# Shaping an antibody against a barstar domain

Our target is a barstar (barnase inhibitor) domain-containing protein.

Here is the target sequence: MMNVFAHPPAGLQQAPHEIRMLAAGHQVSVREVVLTGVRDKEALMLAFLSGLGLTHSFGRNWDALYDVLTDPEQRPPRFALVLCDYDVFRRRNRQLSAQLESALLDAQQNVGEQGRMLWLLAEEPDSDTRHW

And here is the starting antibody Fv, numbered sequentially along each chain: VH: EVQLVQSGAEVKKPGSSVKVSCKASGYSFGGSHISWVRQAPGQGLEWMGVIIIVLDLTNYAQKFQGRVTITADESTSTAYMELSSLRSEDTAVYYCARISPNFLDPGIYWGQGTLVTVSS VL: NFMLTQPHSVSESPGKTVTISCTRSSGSISTYDVQWYQQRPGSAPTTVIYEFTKRASGVPDRFSGSIDSSSNSASLTISGLKTEDEADYYCQSGSKGGTYAVFGGGTKLTVL

The two are predicted to dock like this:
Amino acid sequence: MMNVFAHPPAGLQQAPHEIRMLAAGHQVSVREVVLTGVRDKEALMLAFLSGLGLTHSFGRNWDALYDVLTDPEQRPPRFALVLCDYDVFRRRNRQLSAQLESALLDAQQNVGEQGRMLWLLAEEPDSDTRHW
Amino acid sequence: EVQLVQSGAEVKKPGSSVKVSCKASGYSFGGSHISWVRQAPGQGLEWMGVIIIVLDLTNYAQKFQGRVTITADESTSTAYMELSSLRSEDTAVYYCARISPNFLDPGIYWGQGTLVTVSS
Amino acid sequence: NFMLTQPHSVSESPGKTVTISCTRSSGSISTYDVQWYQQRPGSAPTTVIYEFTKRASGVPDRFSGSIDSSSNSASLTISGLKTEDEADYYCQSGSKGGTYAVFGGGTKLTVL
Repeated sequence: MMNVFAHPPAGLQQAPHEIRMLAAGHQVSVREVVLTGVRDKEALMLAFLSGLGLTHSFGRNWDALYDVLTDPEQRPPRFALVLCDYDVFRRRNRQLSAQLESALLDAQQNVGEQGRMLWLLAEEPDSDTRHW
Repeated sequence: EVQLVQSGAEVKKPGSSVKVSCKASGYSFGGSHISWVRQAPGQGLEWMGVIIIVLDLTNYAQKFQGRVTITADESTSTAYMELSSLRSEDTAVYYCARISPNFLDPGIYWGQGTLVTVSS
Repeated sequence: NFMLTQPHSVSESPGKTVTISCTRSSGSISTYDVQWYQQRPGSAPTTVIYEFTKRASGVPDRFSGSIDSSSNSASLTISGLKTEDEADYYCQSGSKGGTYAVFGGGTKLTVL
């Protein structure tokens, strides 16, 4: 698999197996948002709050999420956001995942216009944990 | 500066319980995870469990399930670990460790440790 | 549910280089960050390396972390070895979202 960090961010991409090793080699900071069991917007915002180490001052809405992801004082210039268990989350929450993807892609574009890089990565289930 | 200050050493009898505190300062308490790790004399580090403070979510190592309770009080920036039904093999130094994914306050910081001695 | 295996002990002379391995038993070593802790006798652990390769504040640049996918391992390398480096060293990894942690068994470093 090609190193995703050797190329500019390009929408929502699949996370490679060696994401953290590849990121270290390209000075990319990686943060994971675990979507296991997420069924509504409030739970989704809490997953981001936890994954990004935010506090209860985080507004828990799409505009607040966009602001956090695009703020150069809060985000490093080369940053990867990994959505864990994304396939399950998307299948169970079609409208919510579409809203999330729209917000994330808008943030990625804004970050790019600032001369910074935001990779958006969906993590596939581990082969040991895959069922069916 | 990040600091984790734990409660003092305790001597306990078999069958009793102990509750160790871990007071945090110098960082955003709610945005972090607090793990509890113990070390028996001459042994390695043993993970006991974690609290993800903002979610009020705990997870425990299987070995301690049913005997350990980890809690946090955000108003005092203090985490607690309570271990019940103590046995002599629970004699150890108990550490809290703070982990934060926040880019402005990264890293893992350790408390000074609390010796718990279980003897008759 | 995996284990991290470290050598029980390593030794080397002052001024030399030592490498301590940390091998993951199942799943990729790259799945979650690996930290390295130093523990001197009678003291609490302190963080040396976090996020595979990043030195904690105040840690000399002669300490470095690395990973090797082919052996499914992380390594702590200490160059220019000093007598004060004599300590126990632990690697630690975990799970997605930080809900679970795994420690290696520890390595006693002896400096002649």

Every structure and binding effect we discuss is computed, and would take an experiment to confirm.

## 1. Heavy P101S and F103W

We begin in CDR-H3. Heavy Pro101 hydrogen-bonds through its backbone to target Arg31, while heavy Phe103 nestles among target Ser29, Arg31, Arg75, Pro76 and Phe79. The prediction for this pair is strongly affinity-reducing. No reliable complex emerges, so the starting design remains our incumbent, the one to beat. Tryptophan may be too bulky, or serine may loosen the loop.

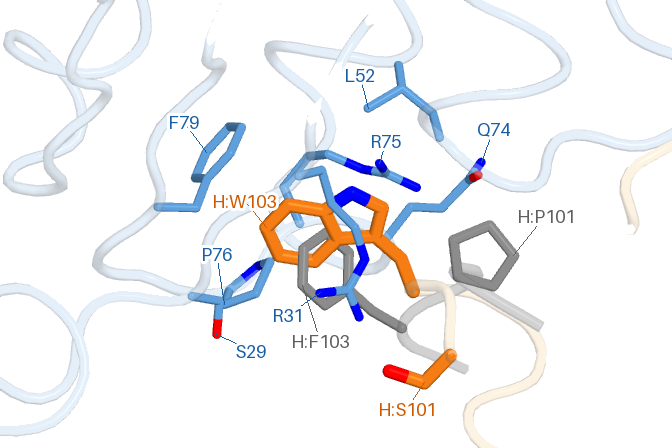
Heavy F103W and P101S near target Arg31, Pro76 and Phe79, with old side chains gray, new ones orange and target residues blue. In every panel, a dashed line is a polar contact in that particular model; the description keeps to bonds found in a majority of the models.

## 2. Heavy G31R

Heavy Gly31, in CDR-H1, grazes target Gly53 and Leu54. With arginine, predicted affinity shows a steep decline from the incumbent. The antibody cannot be placed with confidence, perhaps because a long, charged side chain has no room here.

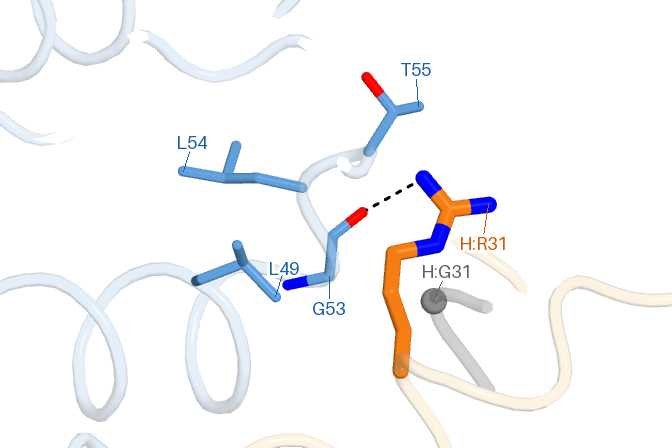
Heavy G31R beside target Gly53, Leu54 and Thr55.

## 3. Heavy G31L and light F52Y

Now the same glycine becomes leucine, while light Phe52, resting against target Arg20 from CDR-L2, gains a hydroxyl. Predicted engagement of the target wanes sharply, leaving no dependable binding geometry. Charged and hydrophobic replacements of heavy Gly31 have both fared badly, suggesting limited space, although the tyrosine could also be responsible.

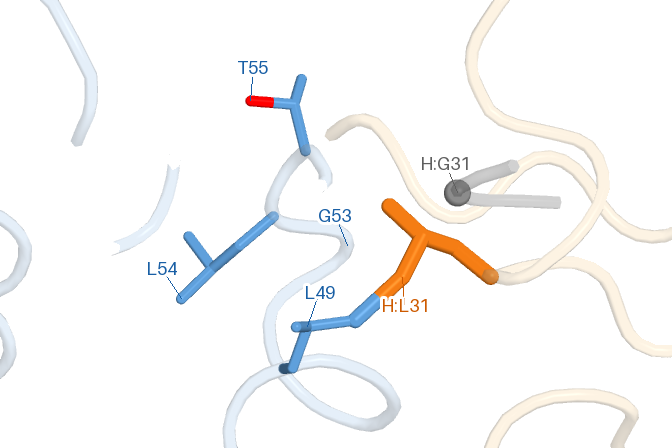
Heavy G31L beside target Leu49, Gly53 and Leu54.

## 4. Heavy F103Y, light F52Y and light G97D

Here tyrosine replaces both heavy Phe103, by target Pro76, and light Phe52, by target Arg20. Light Gly97, skimming target Glu32 and Val34 from CDR-L3, becomes aspartate. We annotate this set as strongly affinity-reducing in the prediction. Without a trustworthy structure we can only speculate: hydroxyls are costly to bury, and aspartate could repel target Glu32.

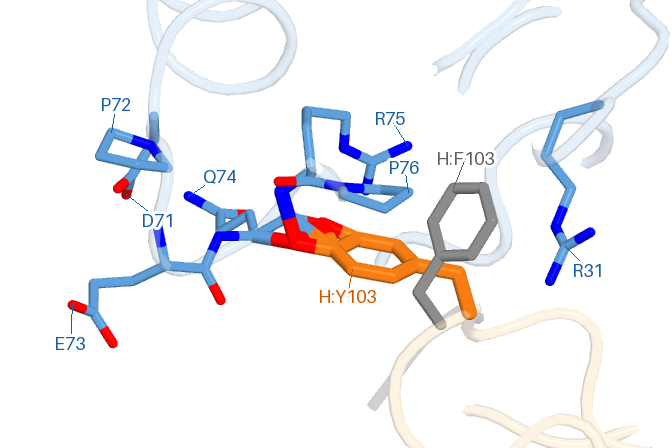
Heavy F103Y with target Arg31, Gln74, Arg75 and Pro76.

## 5. Light S30K

Light Ser30, in CDR-L1, lies against target Glu18. With lysine, computed affinity improves over the incumbent, and we carry the replacement forward. The lysine keeps that contact and also reaches target Met21. Light Tyr32 gains target Arg20, light Phe52 gains target Met21, and light Lys96 moves its salt bridge from target Glu123 to Asp85. Extra reach and a positive charge plausibly suit this acidic neighbourhood.

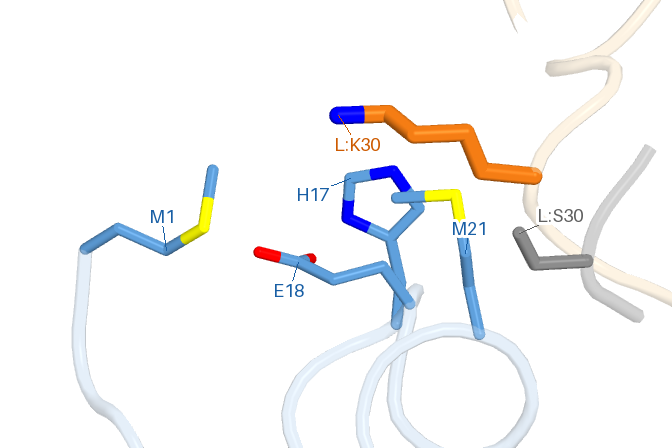
Light S30K with target His17, Glu18 and Met21.

## 6. Heavy L55F and F103I

Heavy Leu55, in CDR-H2, sits against the target helix bearing Leu46, and heavy Phe103 occupies the site around target Pro76. Predicted affinity falls far below the incumbent's, and no convincing complex forms. Both replacements stay hydrophobic, so shape probably matters: phenylalanine may crowd the helix, or isoleucine may fail to stand in for a flat ring.

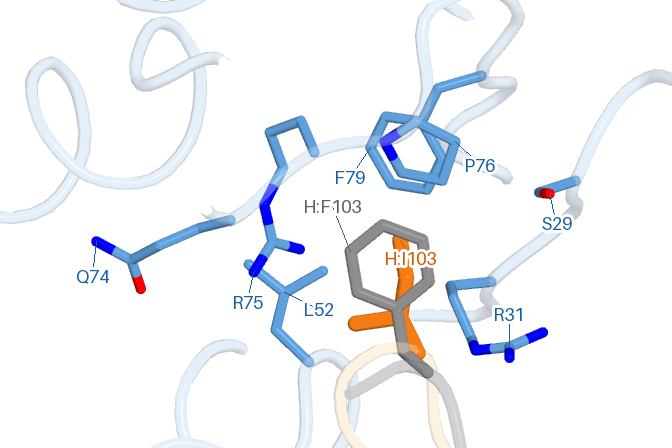
Heavy F103I among target Ser29, Arg31, Pro76 and Phe79.

## 7. Heavy I52E

Heavy Ile52, also in CDR-H2, just brushes target Ser50. Modelled engagement by the glutamate variant wanes. It does hydrogen-bond to that serine, but the antibody shifts. Light Asp33 gains a salt bridge to target Arg20, while light Lys96 loses its bridge to target Asp85 and light Tyr32 its hydrogen bond to target Asp126. In this setting, the gains apparently don't cover the losses.

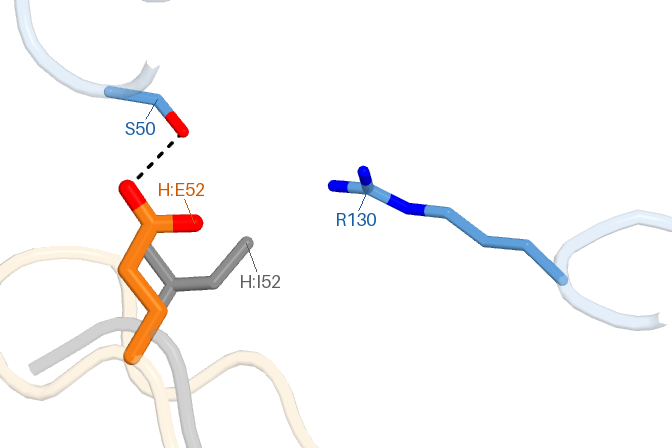
Heavy I52E with target Ser50 and Arg130.

## 8. Heavy I52E, heavy P101L and light I29K

Take that glutamate by target Ser50 again, with two companions. Heavy Pro101 holds target Arg31 through its backbone, and light Ile29, in CDR-L1, has no lasting partner. The prediction for this trio is affinity-enhancing, and it becomes the incumbent.

In a shifted complex, heavy Glu52 hydrogen-bonds to target Ser50. Heavy Leu101 keeps the backbone bond and leans on target Arg31 and Gly53. Light Lys29 meets target His17, and light Lys30 leaves target Glu18 and Met21 for Glu123. Since the glutamate alone hurt, one or both companions probably supply the benefit or let it fit.

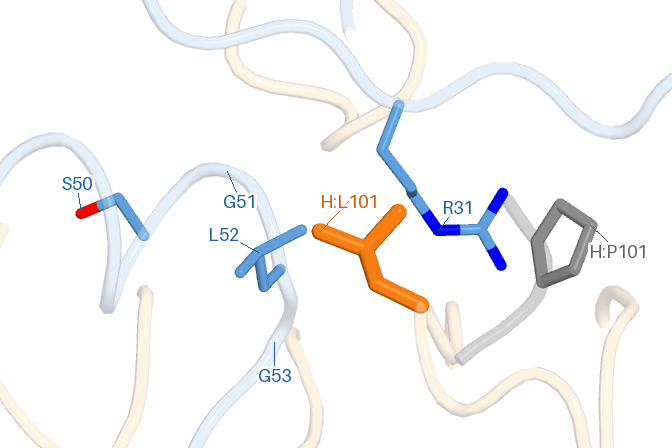
Heavy P101L near target Arg31 and Gly53, with the old binder laid onto the new pose.

## 9. Heavy S28G, heavy S100V and light F52L

Heavy Ser28, in CDR-H1, grazes target Thr55; heavy Ser100, in CDR-H3, has no stable contact; and light Phe52 covers target Arg20, Met21 and Ala24. Expected affinity declines from the incumbent. The antibody shifts, neither new heavy residue holds the target, and light Leu52 retains only target Arg20. Reduced coverage of that helix is a plausible cause.

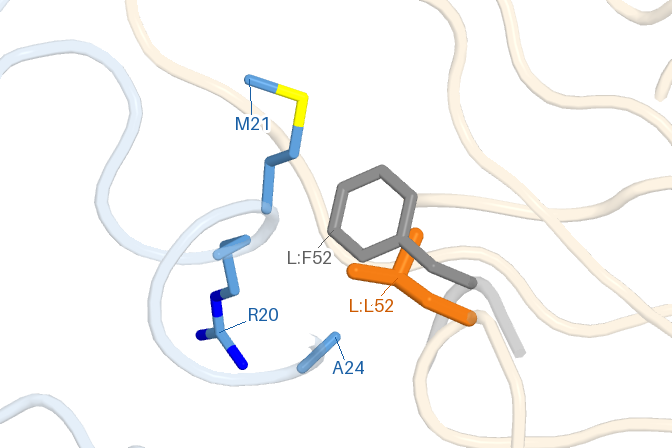
Light F52L against target Arg20, Met21 and Ala24.

## 10. Light T31I

Light Thr31, in CDR-L1, makes glancing contact with target His17 and Arg20. Its replacement is predicted to be strongly affinity-reducing. Isoleucine finds no steady partner, and as the complex shifts, light Ser28 loses its hydrogen bond to target Asp126 and light Lys29 leaves target His17. Both side chains are beta-branched, so threonine's hydroxyl or smaller size seems to matter.

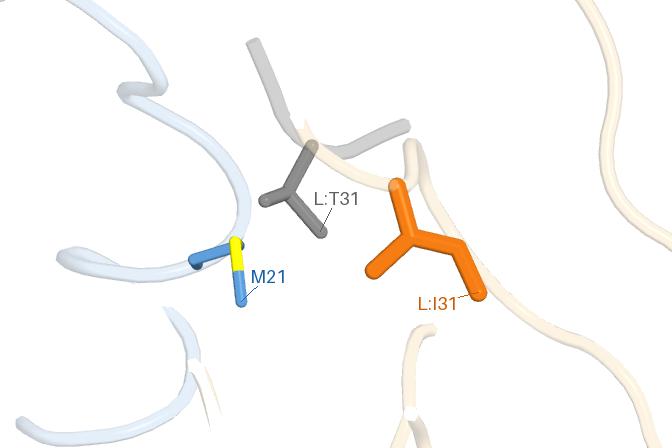
Light T31I near target Met21, with the old binder laid onto the new pose.

## 11. Heavy L57T and light G94S

Neither heavy Leu57, in CDR-H2, nor light Gly94, in CDR-L3, consistently touches the target. Computed affinity drops below the incumbent's. The new residues make no steady contact either, though light Lys96 trades target Val30 for Cys84. Direct contacts don't explain this result; altered loop shape might.

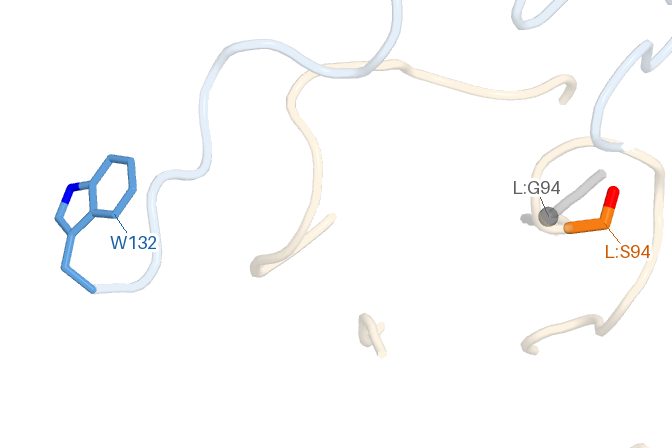
Light G94S with target Trp132.

## 12. Heavy N102G

Back in CDR-H3, heavy Asn102 only skims target Arg31. Predicted engagement by the glycine variant weakens. Glycine brushes target Arg31 and Leu52, but heavy Leu101 loses its packing against target Arg31, and heavy Leu55 loses target Leu49. A more flexible loop may position its neighbours less well.

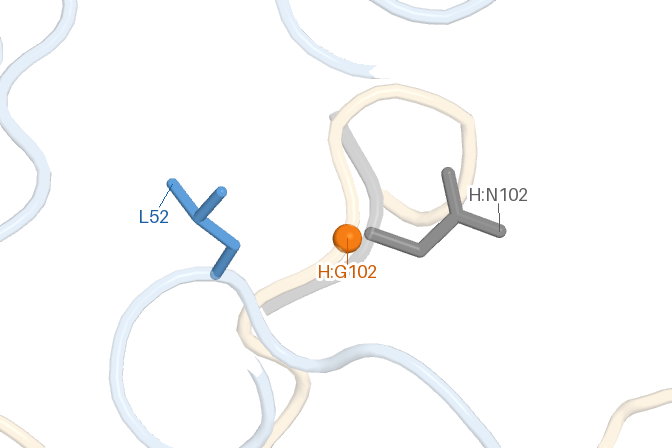
Heavy N102G beside target Leu52.

## 13. Heavy G30N, heavy L101Q and light D33E

Heavy Gly30, in CDR-H1, grazes target Leu54; heavy Leu101 rests on target Arg31 and Gly53; and light Asp33, in CDR-L1, just reaches target Arg20. The computed annotation is affinity-reducing. Heavy Asn30 meets target His56 as heavy Val54 loses it, and light Glu33 settles against target Arg20. Heavy Gln101 keeps the backbone bond to target Arg31 but not the packing. Polar contacts may be a poor exchange for these hydrophobic ones.

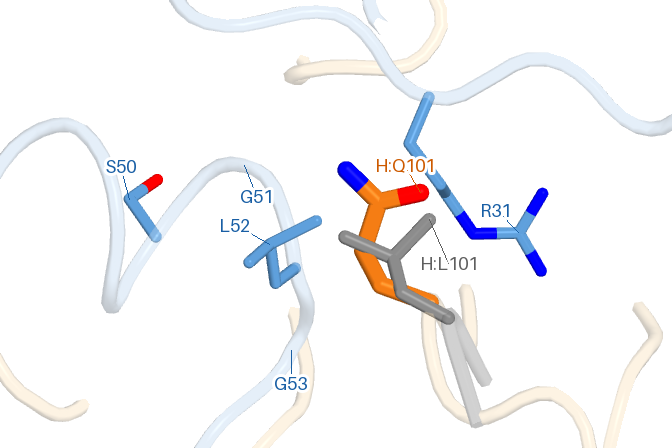
Heavy L101Q near target Arg31 and Gly53.

## 14. Heavy L55I, light T31I and light S95G

Heavy Leu55 presses against target Leu46 and Leu49, light Thr31 brushes target His17 and Arg20, and light Ser95, in CDR-L3, has no regular partner. Predicted affinity declines steeply from the incumbent, with no credible bound arrangement. Light T31I was very damaging alone and may be explanation enough, so we learn little about the others.

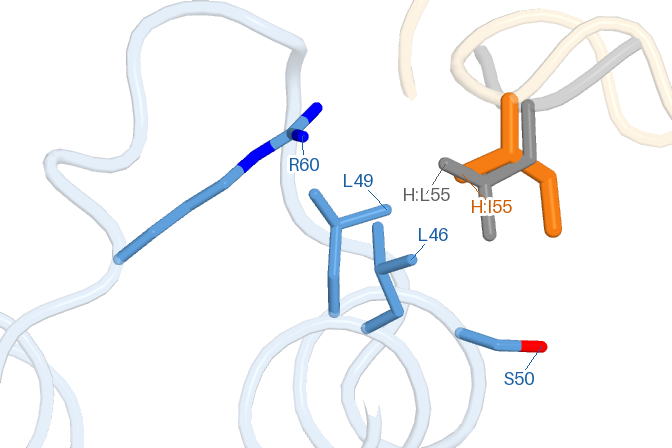
Heavy L55I with target Leu46, Leu49 and Ser50.

## 15. Light D33P and K54Q

Light Asp33 has marginal contact with target Arg20, as does light Lys54, in CDR-L2, with target Ser29. Modelled engagement intensifies, and this variant becomes the incumbent. Proline still only grazes the arginine, and glutamine has no steady partner. Nearby, though some contacts go, light Lys30 hydrogen-bonds to the backbone of target Glu124, light Thr31's backbone bonds to target Glu18, and light Tyr32 regains target Arg20. Proline may brace CDR-L1, but we cannot separate the two replacements.

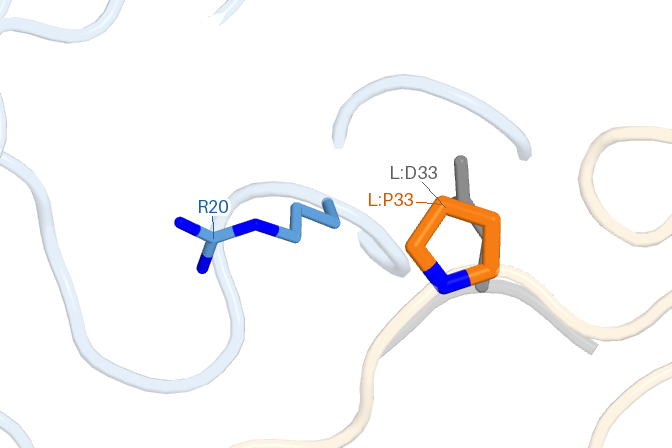
Light D33P beside target Arg20.

## 16. Heavy F103S and light S28Y

Heavy Phe103 is surrounded by target Ser29, Arg31, Gln74, Arg75, Pro76 and Phe79, while light Ser28, in CDR-L1, skims target Asp126. The prediction here is strongly affinity-reducing, and the antibody's placement becomes uncertain. Losing the ring is the likelier cause, since serine cannot fill its space, though the tyrosine may contribute.

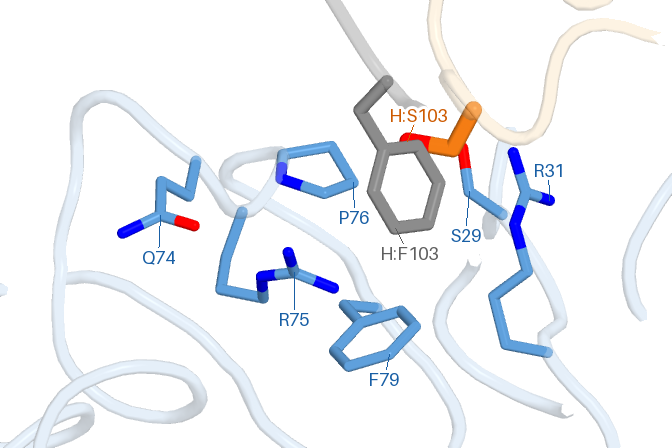
Heavy F103S among target Arg31, Pro76 and Phe79, with the variant laid onto the earlier design's pose.

## 17. Heavy G30H, light E51G and light F52Y

Heavy Gly30 brushes target Leu54 and Thr55. In CDR-L2, light Glu51 forms a salt bridge with target Arg31, and light Phe52 covers target Arg20, Met21 and Ala24. Computed affinity falls far short of the incumbent's, with no reliable complex to inspect. Removing the salt bridge is an obvious suspect, but the histidine or tyrosine could also crowd the interface.

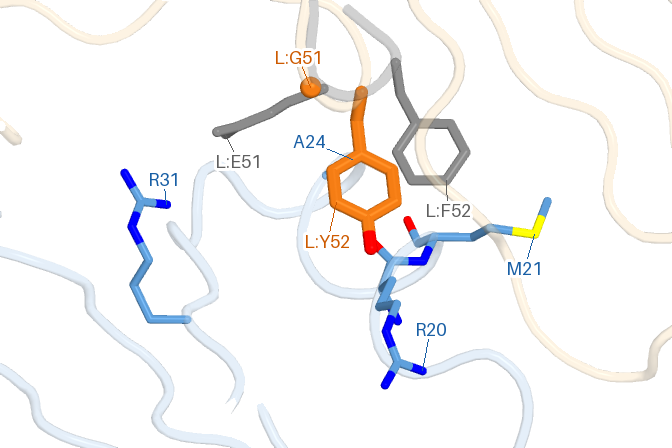
Light F52Y and E51G near target Arg20, Met21 and Arg31, with the variant laid onto the earlier design's pose.

## What this target wants

Our best design is variant 15, predicted to bind far better than the start. It carries heavy I52E and P101L with light I29K, S30K, D33P and K54Q.

Here is its sequence: VH: EVQLVQSGAEVKKPGSSVKVSCKASGYSFGGSHISWVRQAPGQGLEWMGVIEIVLDLTNYAQKFQGRVTITADESTSTAYMELSSLRSEDTAVYYCARISLNFLDPGIYWGQGTLVTVSS VL: NFMLTQPHSVSESPGKTVTISCTRSSGSKKTYPVQWYQQRPGSAPTTVIYEFTQRASGVPDRFSGSIDSSSNSASLTISGLKTEDEADYYCQSGSKGGTYAVFGGGTKLTVL

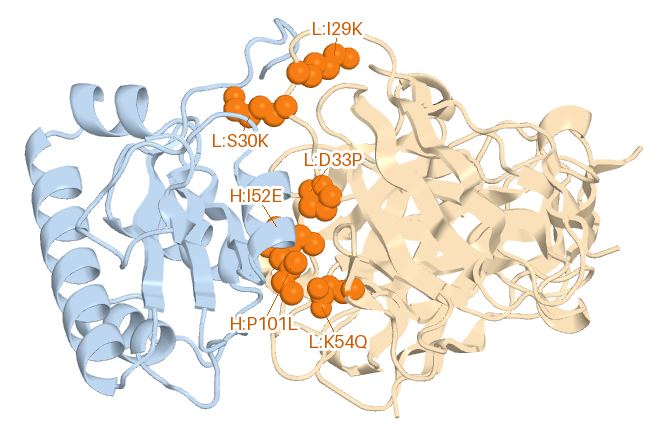
The final complex, with the target pale blue, the binder pale orange and side chains that differ from the start as orange spheres.

So what do the predictions favor? First, phenylalanine at heavy 103, by target Pro76 and Phe79, and at light 52, across the target helix bearing Arg20 and Met21. Target Arg31 is held by an acid at light 51 and by the backbone and hydrophobic side chain of heavy Leu101. Aliphatic heavy Val54 and Leu55 cover the patch around target Leu49.

They also favor a positively charged, possibly stiffer CDR-L1, with lysine at light 30 facing the target's acidic stretch around Glu123, and a small, polar threonine at light 31 bonding to target Glu18. Heavy Glu52, bonded to target Ser50, is favored only in combination.

Finally, the predictions argue against bulk at heavy 31, isoleucine at light 31 and glycine at heavy 102. Every variant replacing either key phenylalanine also loses ground, although always alongside other changes. The favored course is to keep those rings and judge each new contact by what it costs the rest of the interface.